# Nanobody substitutions against a stress-response A/B barrel domain-containing protein from Tetrasphaera japonica

Target sequence: MPDPGGHEPKPTRSLTHSTADGRKDTIMAIQQVTLSWLKEPDNEDHIRRLTEAAEKLKEIPGVCEVSIHPCARLGRPSQDETFHSALVVRFESAEAARAYGPHPLHVRAAELSQELTTQVRSYSYEL

Starting nanobody, numbered sequentially: QVQLVESGGGLVQAGGSLRLSCAASGSNLNADFMGWYRQAPGKERELVAAIFIDGDTIYADSVKGRFTISRDNAKNTVYLQMNSLKPEDTAVYYCNFFDEDDIGGSESFRFYWGKGTPVTVSS

Co-folded model of the target and the binder:
């Protein structure tokens, strides 16, 4: 039977709060999307290893959500459908996103990506 | 080809100081961050400190207030000043540069690792 629990990421609340004098102290949640082009896109072992490394990123302080999914091939001419997978990481703040880079779990995932991909493109944006 | 050369390790008494250096040879890098990591026997490699291109720093809680990371961008060199050393600081210390090359859209980012410099802190 399929797992009835299903995996659905909890929404991360965007945080804006005011100080006592009415100014907003903005805590900007950050989402990062990394698009990957795989050296061997049909290699199920490579896909599994990347997925396992991505799952460990949830252990990094300030990482709220991680998902990794294949390109949706919808046949839309205006979309770049050449990438093979997208890694999405949500951070509680810009500070968390910055600390993520040198964290050993991220460094290990990036080394695996360097081994298994021909190209990556990363984008971070405010939520 | 980029190579990282660490120096400055050695044997030191508890309470002493060492200064580690790591220089990148071969080319001028625009490292997004540079870092020091350490690995004691039987343990996983851990982050000690990192410094970003804008000068911001991150430290492991265990070294905060005792260690200082700095960088010299003109020389592609990262330093770690280690003060008030403790026996638990004993490890092989590795430097790491993360370089990002956005020219041409190729797979150009690289982690570069040094070969490591041993540090032993005796009690």
């Amino acid at each position: 039977m399929p797992d009835p629990g299903g995996h659905e990421p909890k929404p991360t609340r965007s945080l804006t709060h005011s100080t006592a004098d009415g100014r907003k102290d903005t805590i900007m949640a950050i989402q990062q999307v990394t698009l990957s082009w795989l050296k061997e896109p049909d290699n199920e072992d490579h896909i599994r290893r990347l997925t396992e490394a991505a799952e460990k990123l949830k252990e990094i302080p300030g990482v709220c959500e991680v998902s990794i999914h294949p390109c949706a091939r919808l046949g839309r001419p205006s979309q770049d459908e050449t990438f093979h997978s997208a890694l999405v990481v949500r951070f509680e703040s810009a500070e968390a996103a910055r600390a993520y880079g040198p964290h050993p779990l991220h460094v290990r995932a990036a080394e695996l990506s360097q081994e298994l991909t021909t190209q990556v493109r990363s984008y971070s944006y405010e939520l | 080809q980029v190579q990282l050369v660490e120096s400055g390790g050695g044997l030191v008494q508890a309470g002493g100081s060492l200064r580690l250096s790591c220089a990148a040879s071969g080319s001028n890098l625009n490292a997004d961050f540079m870092g020091w990591y350490r690995q004691a026997p039987g343990k996983e490699r851990e982050l000690v400190a990192a410094i970003f291109i804008d000068g911001d720093t991150i430290y492991a809680d265990s070294v905060k207030g005792r260690f200082t990371i700095s960088r010299d961008n003109a020389k592609n060199t990262v330093y770690l000043q280690m003060n008030s050393l403790k026996p638990e600081d004993t490890a092989v210390y590795y430097c790491n540069f993360f370089d990002e090359d956005d020219i041409g859209g190729s797979e150009s980012f690289r982690f570069y690792w040094g070969k490591g410099t041993p540090v032993t802190v005796s009690s």

No experimental measurements were used; all structures and binding effects are computational predictions.

## CDR2 and CDR3 across the target's helices and strand

A50L, D56Q and F111I, placed in the starting sequence, shifted predicted binding unfavorably. In CDR2, Leu50 still touched target Pro102, and Gln56, like the aspartate, only grazed target Arg98. In CDR3, Ile111 traded target Val107 for Ala110, kept Glu111 and gained a backbone hydrogen bond to Gln114. These contacts did not explain the decline.

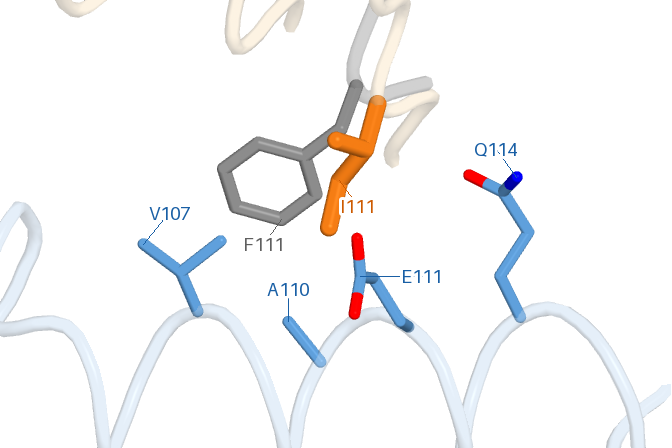
F111I beside target Val107, Ala110, Glu111 and Gln114, with the old side chain gray, the new one orange and target residues blue. Only one of the repeated predictions is pictured each time, with dashes for its possible hydrogen bonds; a bond that most other predictions lack is treated as absent in the text.

For the F52S/E107Y variant, predicted affinity declined sharply. CDR2's Phe52 had rested against target Arg98 and Pro102, whereas serine held neither. The pose moved, and binder Asp54 lost its salt bridge to Arg98. In CDR3, Tyr107 gained a main-chain hydrogen bond with target Val120 and contact with Arg121, apparently too little to offset the missing ring.

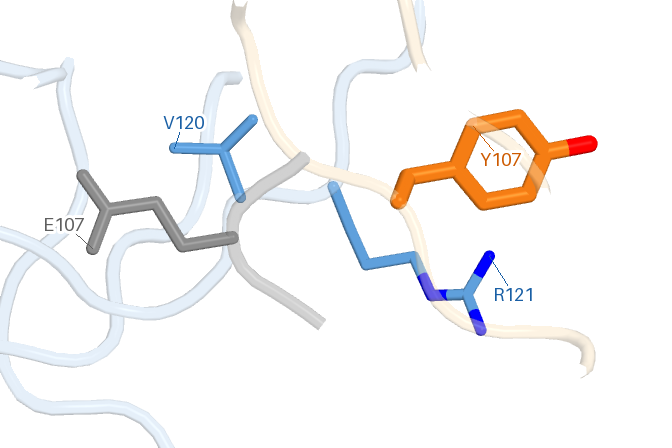
E107Y near target Val120 and Arg121, with the old binder laid onto the new pose.

The modelled interaction suffered badly with F52S, G105T and F111R. Ser52 again lost contact, the pose shifted and binder Asp54's salt bridge broke. Thr105 lacked the glycine's backbone hydrogen bond to target Gln119, although Arg111 formed hydrogen bonds to target His106 and the Gly101 backbone. The repeated pattern suggested that Phe52 helped seat CDR2.

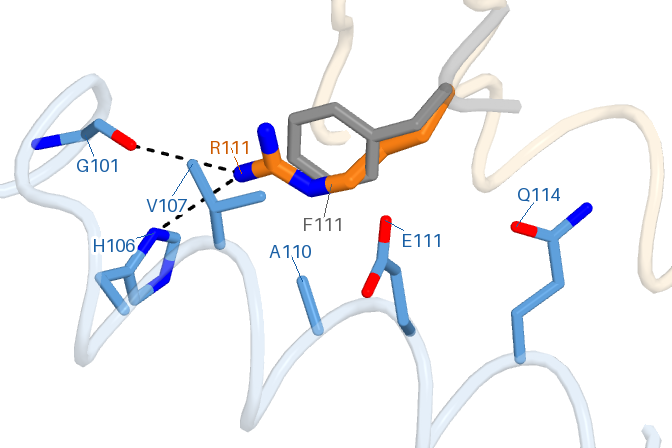
F111R among target Gly101, His106, Val107, Ala110, Glu111 and Gln114.

Next came D54E, D56Y and G105W, with a predicted loss of affinity. Glu54 preserved the salt bridge to target Arg98, and Tyr56 leaned against that arginine. Trp105 replaced the glycine's backbone hydrogen bond with side-chain packing against target Gln119 and Arg121. The added bulk may have been a poor exchange for that bond and glycine's flexibility.

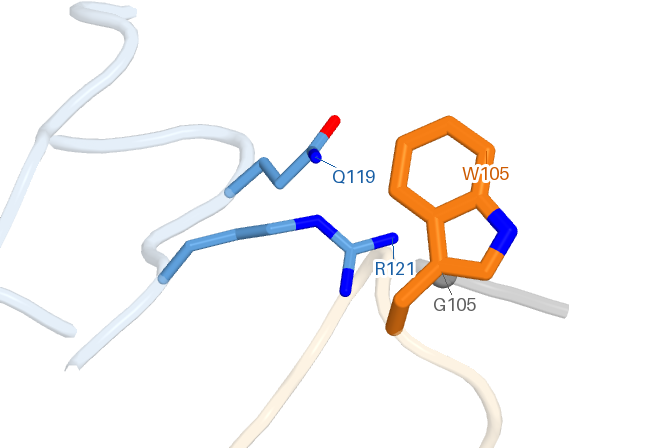
G105W beside target Gln119 and Arg121.

## The patch around target Pro102 and the CDR3 hydrophobic residues

The design with F33I, D56R and F109L was predicted to bind about as tightly as the parent sequence, still the starting nanobody, and was not retained. In CDR1, Ile33 kept the contacts with target Gly101 and Pro102, while Leu109 kept target Val120 and added Ala110. Arg56 put a like charge beside target Arg98, and binder Asp54's salt bridge disappeared. Gains and losses may have cancelled.

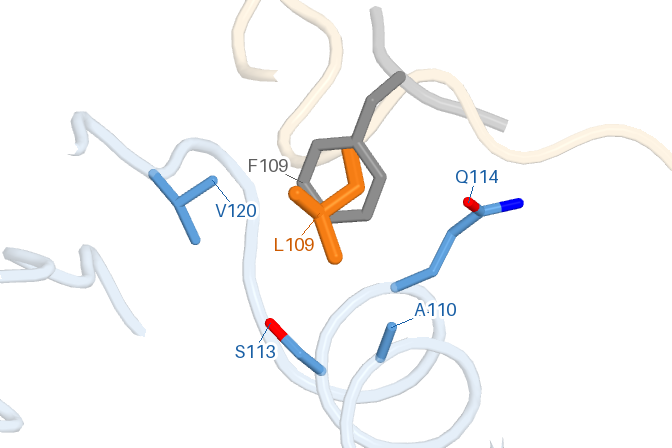
F109L among target Ala110, Ser113, Gln114 and Val120.

Introducing F52W, I58V and F109L moved predicted binding in an unfavorable direction. Trp52 retained both of the phenylalanine's partners. The shorter Val58 in CDR2 lost target Ala99 and only brushed Pro102, and Leu109 this time reached target Ala110 without Val120. Thinner hydrophobic contact in these two places could account for the decline.

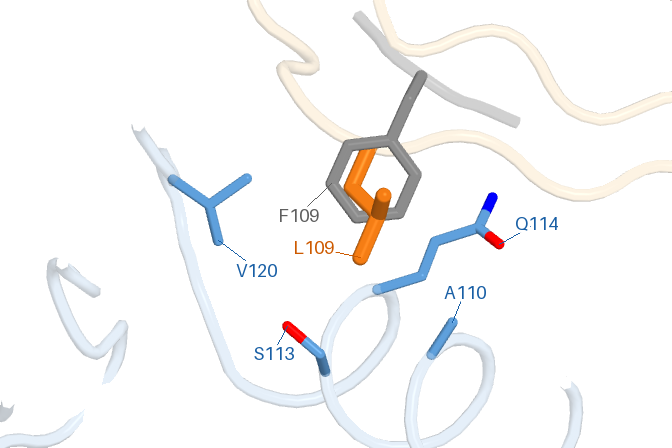
F109L near target Ala110, Ser113, Gln114 and Val120.

With A50F and F111L, computed affinity held roughly steady, and the parent sequence stayed. Phe50 lay against target Pro102, but binder Phe33 and Phe52 lost that proline, and Phe33 also lost Gly101. The new ring seemed to displace its neighbors. Leu111 gave up target Val107, kept Glu111 and gained a backbone hydrogen bond to Gln114.

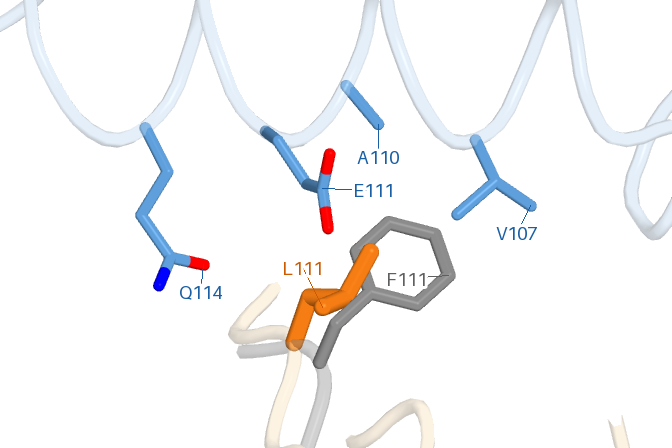
F111L beside target Val107, Ala110, Glu111 and Gln114.

The predicted interaction suffered in the F33S/I58W/F109G variant. Ser33 no longer held target Gly101 and Pro102, Gly109 had no side chain to offer target Val120, and Trp58 merely kept target Ala99. The pose shifted, taking framework Trp113 off target Val107. Removing two aromatic side chains probably outweighed the new contacts made by binder Tyr37 and Phe98.

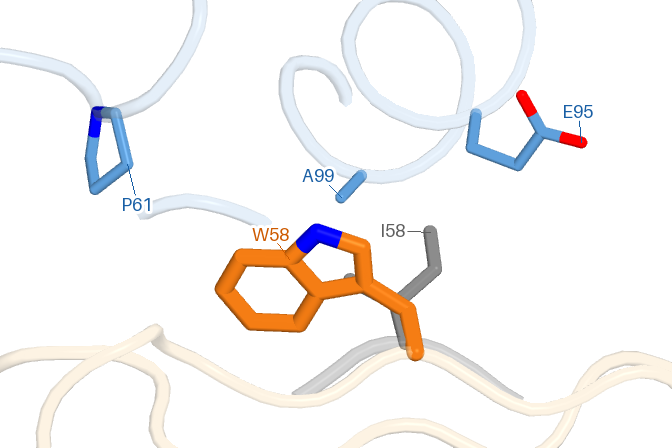
I58W near target Pro61, Glu95 and Ala99, with the old binder laid onto the new pose.

## The strand at target Val120 and binder position 52

For I58L, D99G and E107H, the predicted outcome was a gain of affinity, and this design became the parent sequence. Leu58 kept target Ala99, and CDR3 position 99 had no lasting contact before or after. Glu107 had only skimmed target Thr118 and Gln119, whereas His107 formed a main-chain hydrogen bond with Val120 and lay against Arg121. This strand-like pairing plausibly helped, though tyrosine had made the same contacts and the three substitutions were not separated.

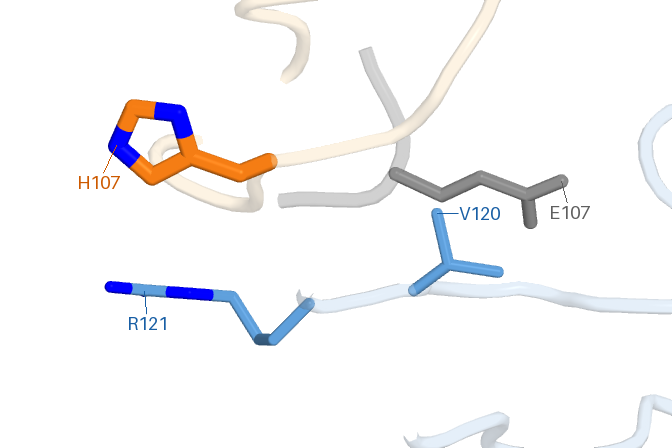
E107H beside target Val120 and Arg121, with the old binder laid onto the new pose.

F52L and R110M together yielded a binder predicted to be looser than the new parent sequence. Leu52 still touched target Arg98 and Pro102, and Met110 in CDR3 sat closer against target Gln114 than the arginine had. Binder Ser106 gained a hydrogen bond to the target's Thr118 backbone, but His107 lost its bond with Val120. That loss, or the absence of a flat ring at 52, may have been responsible.

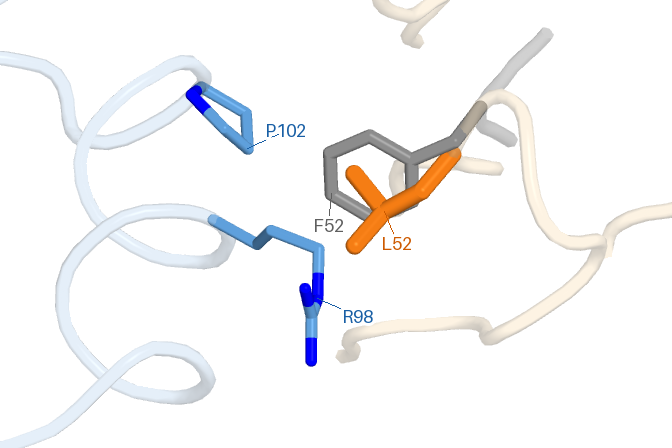
F52L beside target Arg98 and Pro102.

Placed in the parent sequence, A50V, H107I and F109P left predicted binding about where it was, and were not kept. Val50 maintained contact with target Pro102. Ile107 lost the bond with target Val120 and the contact with Arg121, while Pro109 held Val120 but not Ser122, which the phenylalanine had also reached. The contacts did not show why these losses were tolerated.

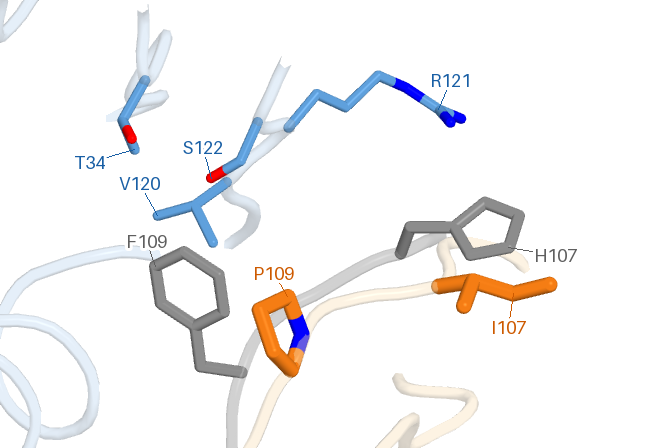
H107I and F109P near target Thr34, Val120, Arg121 and Ser122.

For the F52A/F98M/F109M variant, modelled affinity fell steeply. Ala52 lost target Arg98 and Pro102, and the pose moved, as in both serine designs. CDR3's Met98 kept target His106, but Met109 only grazed target Gln114 and Val120, and binder His107 lost its hold on the strand. Both ends of the interface appeared to have loosened.

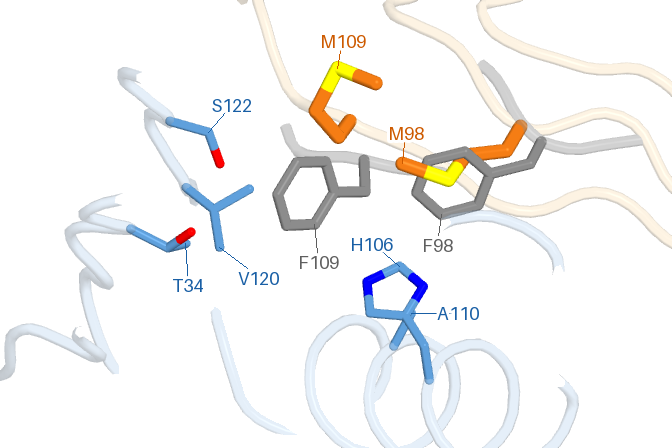
F109M and F98M among target Thr34, His106, Ala110, Val120 and Ser122.

The computed interaction also suffered greatly with F33W, F52M and S108W. Trp33 kept target Gly101 and Pro102, whereas Met52 held Pro102 but lost Arg98. Trp108 pressed against target Thr118 and Gln119, where the serine had made only glancing contact with the strand. The pose shifted and binder His107's bond with target Val120 broke, perhaps reflecting crowding by the tryptophans or weaker anchoring at 52.

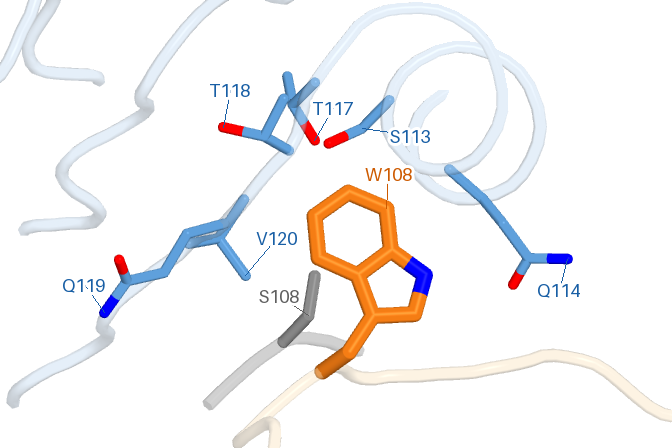
S108W among target Ser113, Gln114, Thr117, Thr118, Gln119 and Val120.

## CDR3 along the strand and adjoining helix

S106R and F109I came next, with a predicted gain of affinity, and both entered the parent sequence. Arg106 kept the serine's contact with target Gln119 and added packing and a hydrogen bond at Thr118, the latter to its backbone. Ile109 retained target Val120 and Ser122 and took over the main-chain bond with Val120 from binder His107, which left target Arg121 and bonded to Gln119. Framework Glu44 gained a salt bridge to target Arg108. Isoleucine favors extended backbones and may have suited this rearranged pairing.

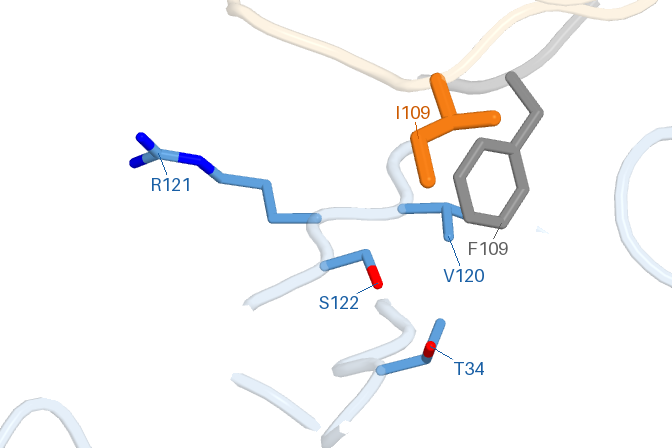
F109I beside target Thr34, Val120, Arg121 and Ser122.

The design carrying D56S and F111V was expected to bind about as tightly as the parent sequence, which was kept. Ser56 reduced what was now a salt bridge with target Arg98 to a hydrogen bond. Val111 exchanged target Val107 for Ala110 while retaining Glu111 and the backbone bond to Gln114. Binder His107 switched its bond from target Gln119 back to Val120, and binder Glu44's salt bridge vanished. The changes may have balanced.

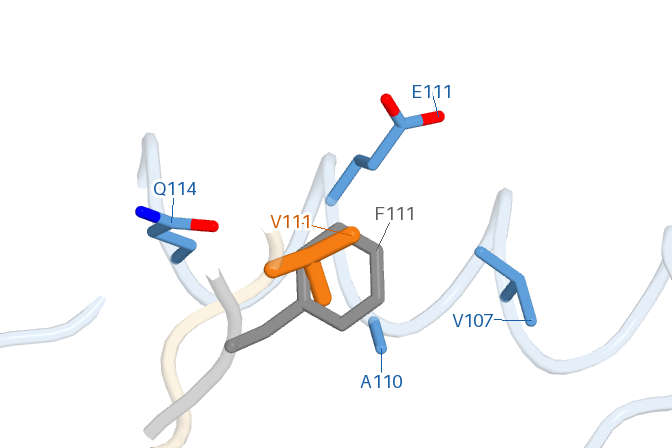
F111V near target Val107, Ala110, Glu111 and Gln114.

A31I, D102I and F111V shifted predicted binding favorably and were retained. Neither position 31 in CDR1 nor 102 in CDR3 had lasting target contact before or after. Val111 again moved from target Val107 to Ala110, and binder Phe98 and Tyr37 gained target Ala110 and Pro104, respectively. Binder Glu44's salt bridge was again lost, but His107 now bonded to both target Gln119 and Val120. Because F111V had given no gain alongside D56S, keeping Asp56 or indirect effects of the isoleucines may have mattered.

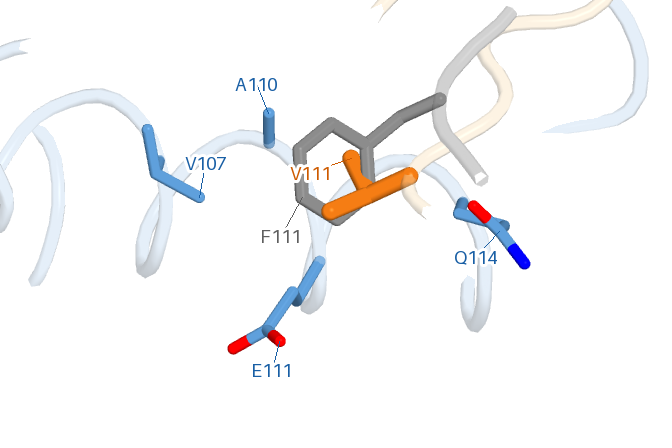
F111V among target Val107, Ala110, Glu111 and Gln114.

## The whole interface

This last design was the best overall, with a confidently modelled interface and far better predicted binding than the start. It carried A31I, I58L, D99G, D102I, S106R, E107H, F109I and F111V.

Final sequence: QVQLVESGGGLVQAGGSLRLSCAASGSNLNIDFMGWYRQAPGKERELVAAIFIDGDTLYADSVKGRFTISRDNAKNTVYLQMNSLKPEDTAVYYCNFFGEDIIGGRHSIRVYWGKGTPVTVSS

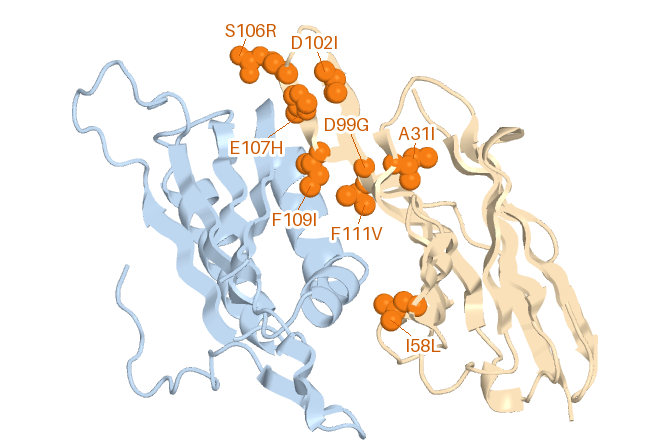
The final complex, with the target pale blue, the binder pale orange and side chains that differ from the start as orange spheres.

The predictions favored a hydrophobic cradle for target Pro102, formed by binder Phe33, Leu47, Ala50 and Phe52, with Tyr37 hydrogen-bonding to the proline's backbone. Beside it, they favored acidic residues at binder 54 and 56 for target Arg98, and leucine at 58 for target Ala99. Along the helix spanning target His106 to Gln114, the preferred design presented Phe98, compact hydrophobic residues at 109 and 111, and Trp113, which hydrogen-bonded to target Glu111. At the target's Thr118–Arg121 strand, backbone hydrogen bonding mattered apparently more than bulk, with binder Arg106, His107 and Ser108 making the final contacts.

The predictions argued most against replacing binder Phe52, especially with a small residue: every design that changed it fared worse, although none changed it alone. More tentatively, they discouraged removing the hydrophobic side chains at binder 33 and 109, shortening 58, or placing tryptophan at 105 or 108.